# Editing a nanobody against a Sedimenticola DUF3617 family protein

Target, a DUF3617 family protein from Sedimenticola: MLYHLTLTTILLLLSVASHAEGIKLTPGKWQIEVTSSMSMMPQPIIKKLEECITADQLSPAELMKDTGSCKVSDINSSGNKLSWKMICKHHGGEMAGSGQFTSQGSQMNGQMEMAMDLSGQKLTILNKWSGKRMGPCN

Starting nanobody, numbered sequentially along the chain: QVQLVESGGGLVQAGGSLRLSCAASGSNFDTIDSGWYRQAPGKQRDFLAVIKSDGSAYYADSVKGRFTISRDNAKNTAYLQMNSLKVEDTAVYYCAAVFQKYFLMLYWGQGTQVTVSS

Modelled complex:
Amino acid sequence: MLYHLTLTTILLLLSVASHAEGIKLTPGKWQIEVTSSMSMMPQPIIKKLEECITADQLSPAELMKDTGSCKVSDINSSGNKLSWKMICKHHGGEMAGSGQFTSQGSQMNGQMEMAMDLSGQKLTILNKWSGKRMGPCN
Amino acid sequence: QVQLVESGGGLVQAGGSLRLSCAASGSNFDTIDSGWYRQAPGKQRDFLAVIKSDGSAYYADSVKGRFTISRDNAKNTAYLQMNSLKVEDTAVYYCAAVFQKYFLMLYWGQGTQVTVSS
Repeated sequence: MLYHLTLTTILLLLSVASHAEGIKLTPGKWQIEVTSSMSMMPQPIIKKLEECITADQLSPAELMKDTGSCKVSDINSSGNKLSWKMICKHHGGEMAGSGQFTSQGSQMNGQMEMAMDLSGQKLTILNKWSGKRMGPCN
Repeated sequence: QVQLVESGGGLVQAGGSLRLSCAASGSNFDTIDSGWYRQAPGKQRDFLAVIKSDGSAYYADSVKGRFTISRDNAKNTAYLQMNSLKVEDTAVYYCAAVFQKYFLMLYWGQGTQVTVSS
């Protein structure tokens, strides 16, 4: 009796502790502007994205799922704030960086800085996000 | 994942011309920006030119009027036409691909040697 209760309590605590979370967002259709700049490029690149977000969270893993070459670590979530570190490996080298998001439910902002060594020359990349919820996905 | 292969380098006399090619595979070429950089021995990698997916191009002042960047989306290839070559243009030439979705991804080729002799 007591052994089973103790084991169940430990498992429940471990289950709660294993729920790593992203940043809270209101589900819906989001418009996201991404501004990327690089130390070796004359002008920033600006892209507007429209995403249907069905979960109430956005995680760093979701941000990077299309790359296949990035690993995320040191994820810290504190309600409406999120930070992480990452390493991306590909044929032309390795980029390492860190990122952060802040959310106000229907608005979000964030940035991620990455760096690569090119034979002693440091290439830096800065990405900034600004997003807002436009309505339901349909 | 994007892979880039440069070709067209070699030895050329000063005043001559070369055309470099950068063949891309593994992604939609018509959605990426393509660039050329060079690195002379003992120097940092320098920007030369970029052609955006919409066809607009930008050049470093050092090569304006001598170099022309272009793209052929049907062949997934970008080109750098280099005219009026100088000995100072001797370097390894790298193509780069810039893909941006949620963040900028930068891919490099392995480089092709260009040697300009007097």

All structures and binding outcomes here were computed, and none was tested by experiment.

## 1. Y58E/F103I

Y58E/F103I left computed binding about level, and the starting design remained the parent sequence. In CDR3, F103 had packed against target M64, T67, M112, M114 and N127, whereas the smaller isoleucine kept only M64 and M112. CDR2 position 58 merely grazed the target as either residue. The aromatic ring at 103 therefore seemed dispensable, although the two edits could have offset each other.

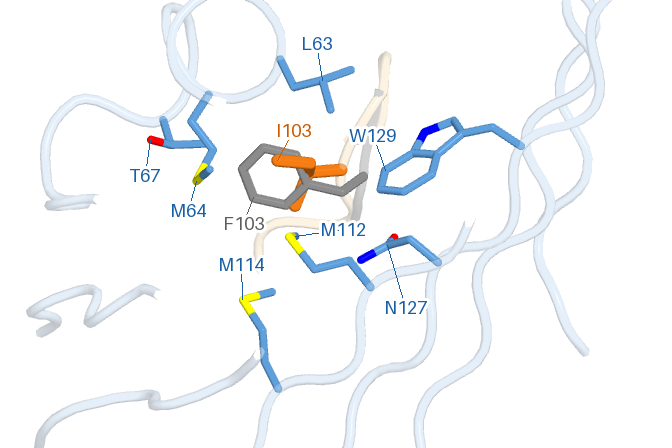
Binder F103I near target M64, T67, M112 and M114, with the old side chain gray, the new one orange and target residues blue. Each close-up shows one of several predicted models, with close polar atoms joined by dashes; the description keeps to bonds found in a majority of the models.

## 2. Y58R/L106Y

The calculation disfavored Y58R/L106Y, and the pair was dropped. R58 gained a hydrogen bond to target Q43. In CDR3, tyrosine at 106 kept leucine's contact with target M38 and traded L123 for I125, but lost the backbone hydrogen bond to H90. Binder Y37 and Q100 also lost hydrogen bonds. Either edit could have been responsible.

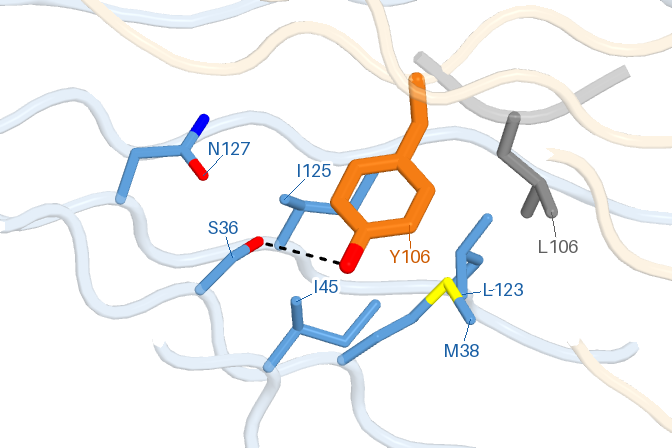
Binder L106Y near target M38, L123 and I125.

## 3. Y58N/K101E

Computed binding fell sharply with Y58N/K101E, which was discarded. K101 in CDR3 had formed a salt bridge with target D66, and glutamate put a negative charge beside that same acid. The pose shifted, and N58 made no steady contact. Charge repulsion was the likeliest cause, though the edit at 101 was not isolated.

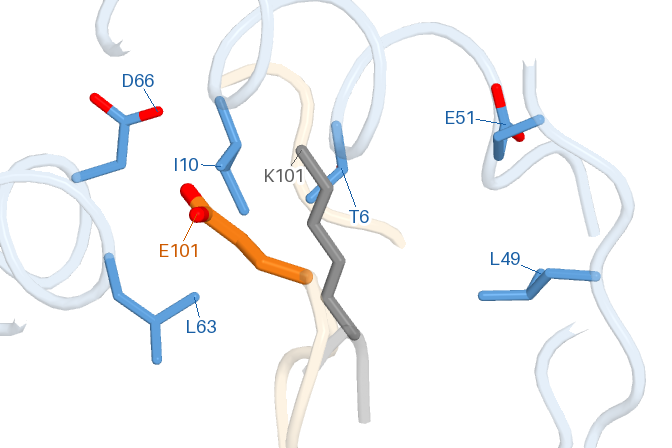
Binder K101E near target E51 and D66.

## 4. L104T/L106K

L104T/L106K was predicted to be very harmful and was not kept. In the parent sequence, L104 lay against target S36 and I125, and L106 against M38 and L123. The variant could not be placed on the target with confidence, so its contacts were unknown. Presumably this largely nonpolar surface was a poor match for a small polar residue and a charged one together.

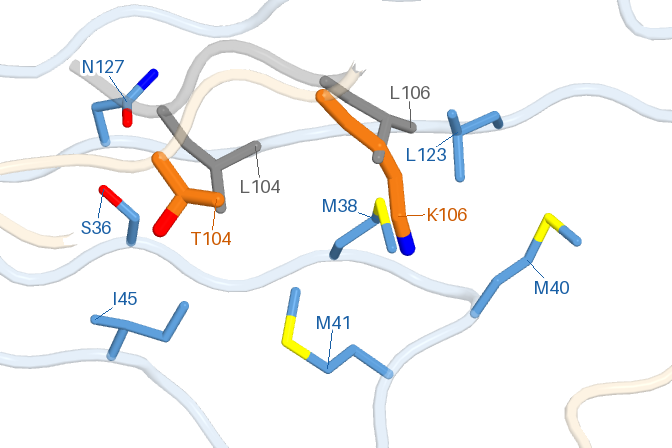
Binder L104T/L106K, overlaid on the earlier pose, near target S36, M38 and L123.

## 5. Y102I/F103S

The predicted effect of Y102I/F103S was negative, so the parent sequence stood. Y102 in CDR3 had packed on target L49, E51 and L63, with hydrogen bonds to E51 and, through its backbone, W129. Isoleucine packed on I32, L63 and W129 but made neither bond. S103 only brushed the patch that phenylalanine had covered. Both losses plausibly contributed.

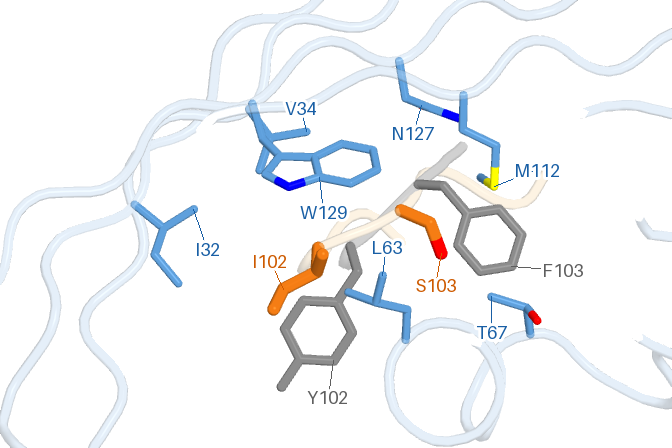
Binder Y102I/F103S near target I32, L63, M112 and W129.

## 6. Y58F/L104K

Y58F/L104K lowered computed binding and was set aside. F58 gained packing on target P42 and Q43. K104 kept the backbone hydrogen bond to target N127 but traded contact with I125 for I45, and binder Q100 lost its bonds to target S36 and the I45 backbone. A charge among nonpolar side chains may have cost more than the new packing returned.

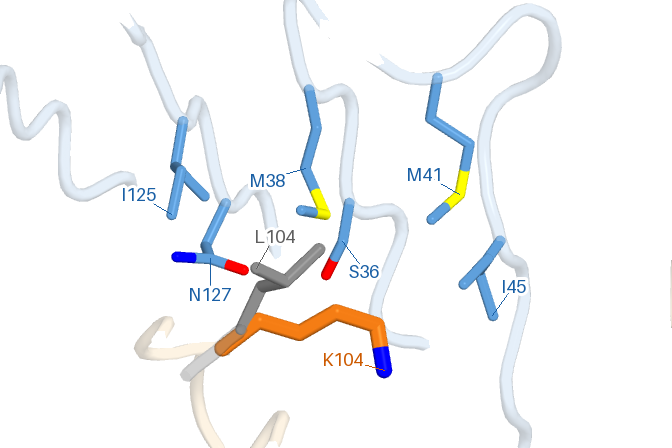
Binder L104K near target S36, I45, I125 and N127.

## 7. D33Q/L106Y

D33Q/L106Y was predicted to be harmless but offered no gain, and was not adopted. Q33 in CDR1 packed on target I45, which aspartate had only skimmed. Y106 hydrogen-bonded to target S36 and lay against M38, I45 and I125, while binder Q100 lost its own bond to S36. Tyrosine could thus be accommodated at 106, at least alongside Q33.

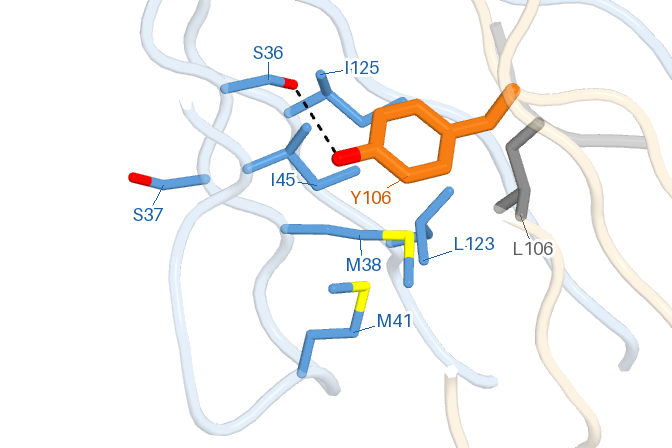
Binder L106Y near target S36, M38, I45 and I125.

## 8. M105V

Computed binding hardly moved with M105V, and methionine was retained. This CDR3 side chain switched from target T67 to M95. Elsewhere, binder D33 gained a salt bridge to target K47, while binder Q100 lost its hydrogen bond to that lysine. Position 105 apparently did not depend on methionine's length.

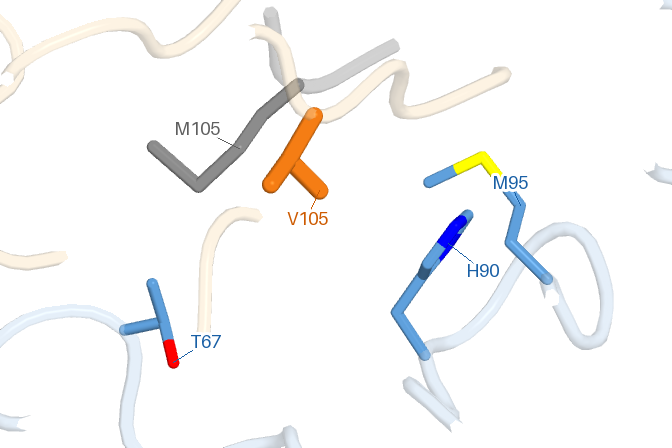
Binder M105V near target T67, H90 and M95.

## 9. F103V

F103V raised computed binding and became the parent sequence. Valine packed on target L63 and M112, a smaller footprint than phenylalanine's. Binder D33 and S53 gained polar contacts with target K47, and binder F47 reached target M41, although binder Q100 lost hydrogen bonds. A compact nonpolar residue may have let the loop settle more comfortably, but the contacts alone did not establish why it was preferred.

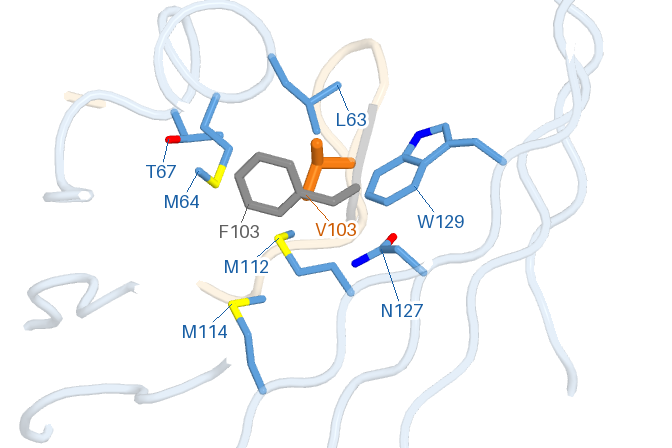
Binder F103V near target L63, M64, M112 and M114.

## 10. Y58R

On its own, Y58R was disfavored by the calculation, and tyrosine stayed. Arginine preserved the packing on target Q43 and added hydrogen bonds to Q43 and the P44 backbone. However, binder D33 and S53 lost their contacts with target K47. The new bonds may have come at the expense of the fit elsewhere, and this edit may also have contributed to the decline in variant 2.

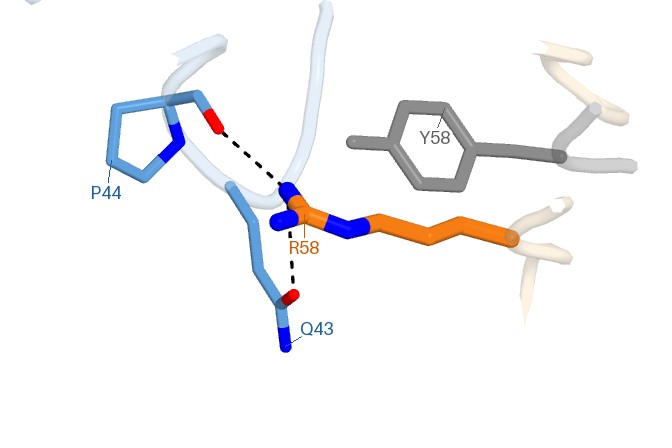
Binder Y58R near target Q43 and P44.

## 11. F99Y/V103A

F99Y/V103A had a negative predicted effect and was dropped. In CDR3, Y99 packed on and hydrogen-bonded to target D66, where phenylalanine had made no steady contact. Alanine at 103 gave up valine's packing on target L63 and M112. Like the earlier serine, it was probably too small for this patch, though neither was tested alone.

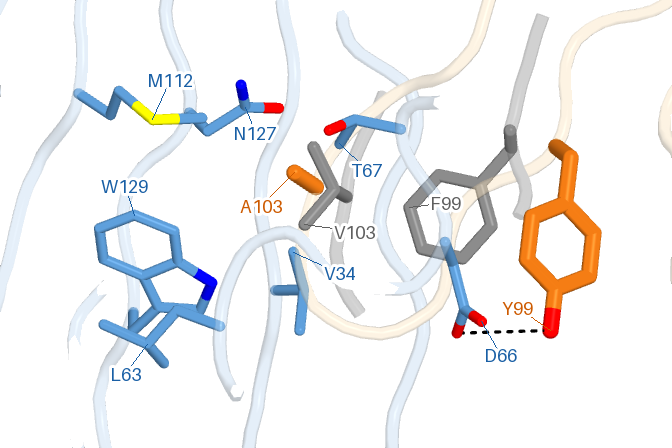
Binder F99Y/V103A near target L63, D66 and M112.

## 12. V98I/L106V

The calculation favored V98I/L106V, and both edits entered the parent sequence. CDR3 position 98 touched the target only lightly before and after. V106 kept target M38 but lost L123 and the backbone bond to H90. Meanwhile, binder Q100 regained its hydrogen bonds to target S36 and the I45 backbone, as binder D33 and S53 released target K47. Better seating of Q100 was a possible explanation, but neither edit could be credited separately.

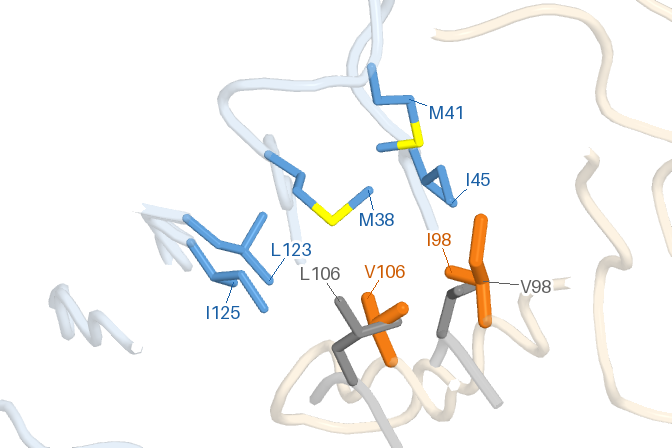
Binder V98I/L106V near target M38, M41, I45 and L123.

## 13. V106I

V106I made no appreciable difference to computed binding, so valine was kept. Isoleucine also packed on target M38 and restored the backbone hydrogen bond to H90, while binder L104 gained contact with target I45. Either branched side chain seemed sufficient to cover M38.

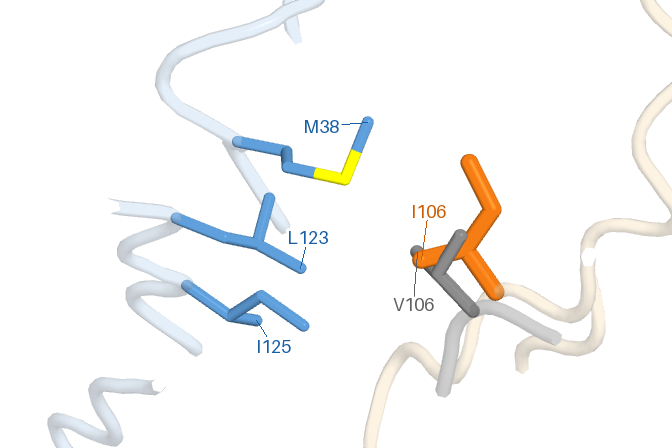
Binder V106I near target M38, L123 and I125.

## 14. Y102T/L104F

Y102T/L104F was predicted to be harmful and was not carried forward. T102 kept target L49 and the backbone bond to W129, but lost L63 and the hydrogen bond to E51. F104 extended leucine's footprint to target M38, M41 and I45, while binder Y37, F47 and Q100 lost contacts. The larger ring may have crowded the interface, or simply failed to compensate for the missing tyrosine.

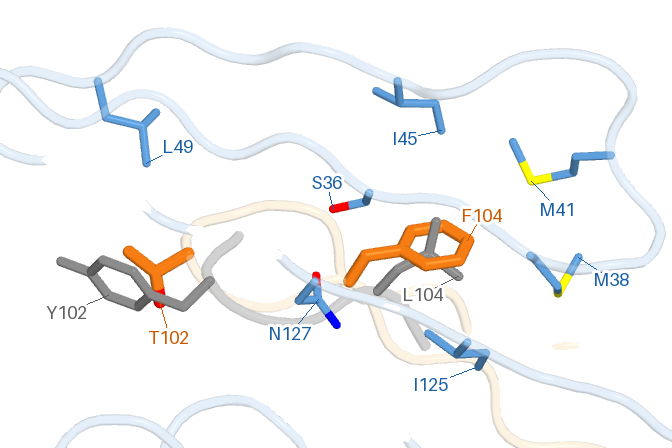
Binder Y102T/L104F near target M38, M41, I45 and L49.

## 15. F99K/K101R

Computed binding went up with F99K/K101R, which became the parent sequence. K101 had by now bridged both target E51 and D66, and arginine did the same. K99, like phenylalanine, only grazed D66. Binder Y102 added packing on target V34, and binder V106 gained the backbone bond to H90. Extra positive charge near the acids, or arginine's broader hydrogen-bonding group, could have helped, but the edits were not separated.

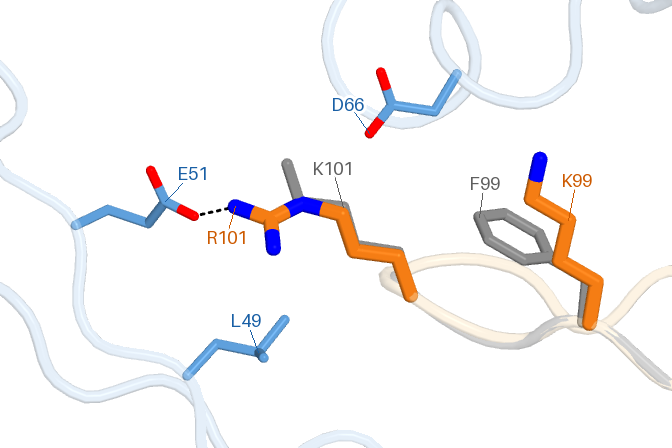
Binder F99K/K101R near target L49, E51 and D66.

## 16. Q100R/Y102F

Q100R/Y102F was strongly disfavored by the calculation and was discarded. Q100 in CDR3 had hydrogen-bonded to target S36, the I45 backbone and K47. Arginine lost these bonds and brought a positive charge close to K47. F102 kept most of tyrosine's packing but lacked the hydroxyl that had bonded to target E51. Repulsion and lost hydrogen bonds probably acted together.

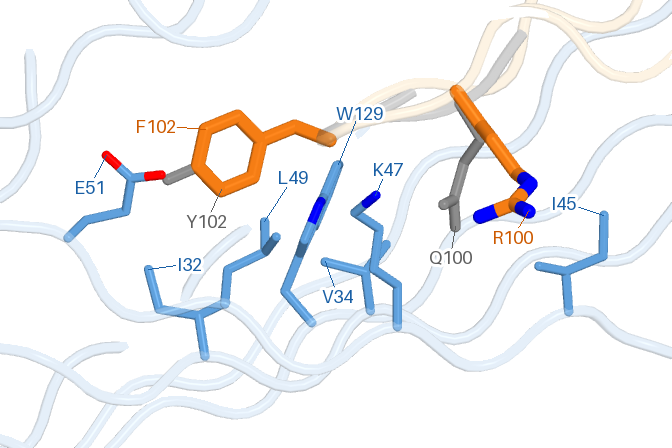
Binder Q100R/Y102F near target I45, K47 and E51.

## 17. R101P

Computed binding went down with R101P, so arginine remained. Proline packed on target K47 and L49 but could not form the salt bridges to E51 and D66. Neighboring binder Q100 also lost its bonds to target S36 and the I45 backbone. The missing charge was a likely cause, perhaps compounded by proline's constraint on the loop.

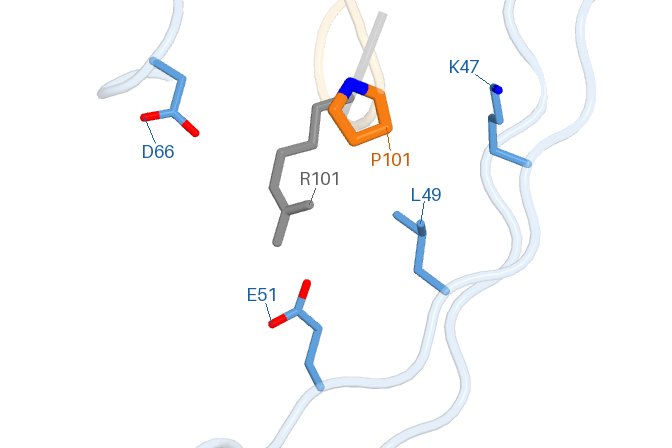
Binder R101P near target K47, L49, E51 and D66.

## The final design and the target's preferences

The best design was variant 15, carrying V98I/F99K/K101R/F103V/L106V, all in CDR3. Its interface was modelled with confidence, and its predicted binding was far better than that of the starting design.

Final sequence: QVQLVESGGGLVQAGGSLRLSCAASGSNFDTIDSGWYRQAPGKQRDFLAVIKSDGSAYYADSVKGRFTISRDNAKNTAYLQMNSLKVEDTAVYYCAAIKQRYVLMVYWGQGTQVTVSS

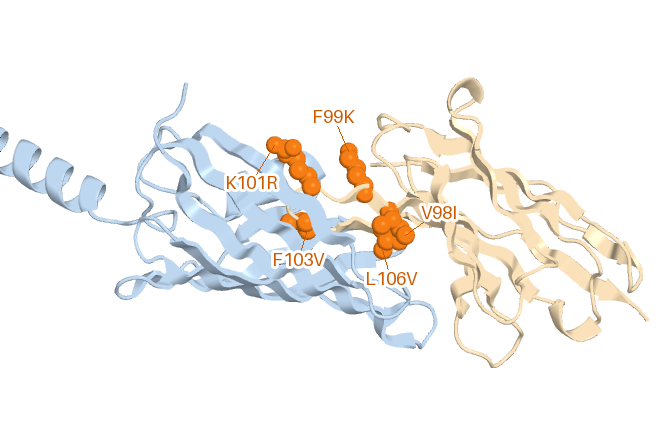
The final complex, with the target pale blue, the binder pale orange and side chains that differ from the start shown as orange spheres.

The predictions favored an interface carried by CDR3, with polar chemistry closely matched at binder positions 100 to 102. Glutamine at 100 hydrogen-bonded along target strand residues S36, I45 and K47. A positive residue at 101 paired with target E51 and D66. Tyrosine at 102 covered target I32, V34, L49 and L63 while bonding to E51, and every variant that replaced it fared worse, although each carried a second edit.

Farther along the loop, the calculation preferred nonpolar side chains of moderate size: valine at 103 against target T67 and M112, leucine at 104 against S36 and I125, and valine or isoleucine at 106 against M38. Position 105 accepted methionine or valine. Binder framework residues Y37, Q44, R45, F47 and W108, never edited, completed the interface around target M40, P42, L118 and Q121.

The predictions argued against arginine at 58 and proline at 101. On the less direct evidence of paired edits, they also argued against like charges facing target D66 or K47, very small residues at 103, and lysine at 104 or 106. Extra contacts at an edited position were no guarantee of better computed binding, especially when neighboring residues lost theirs.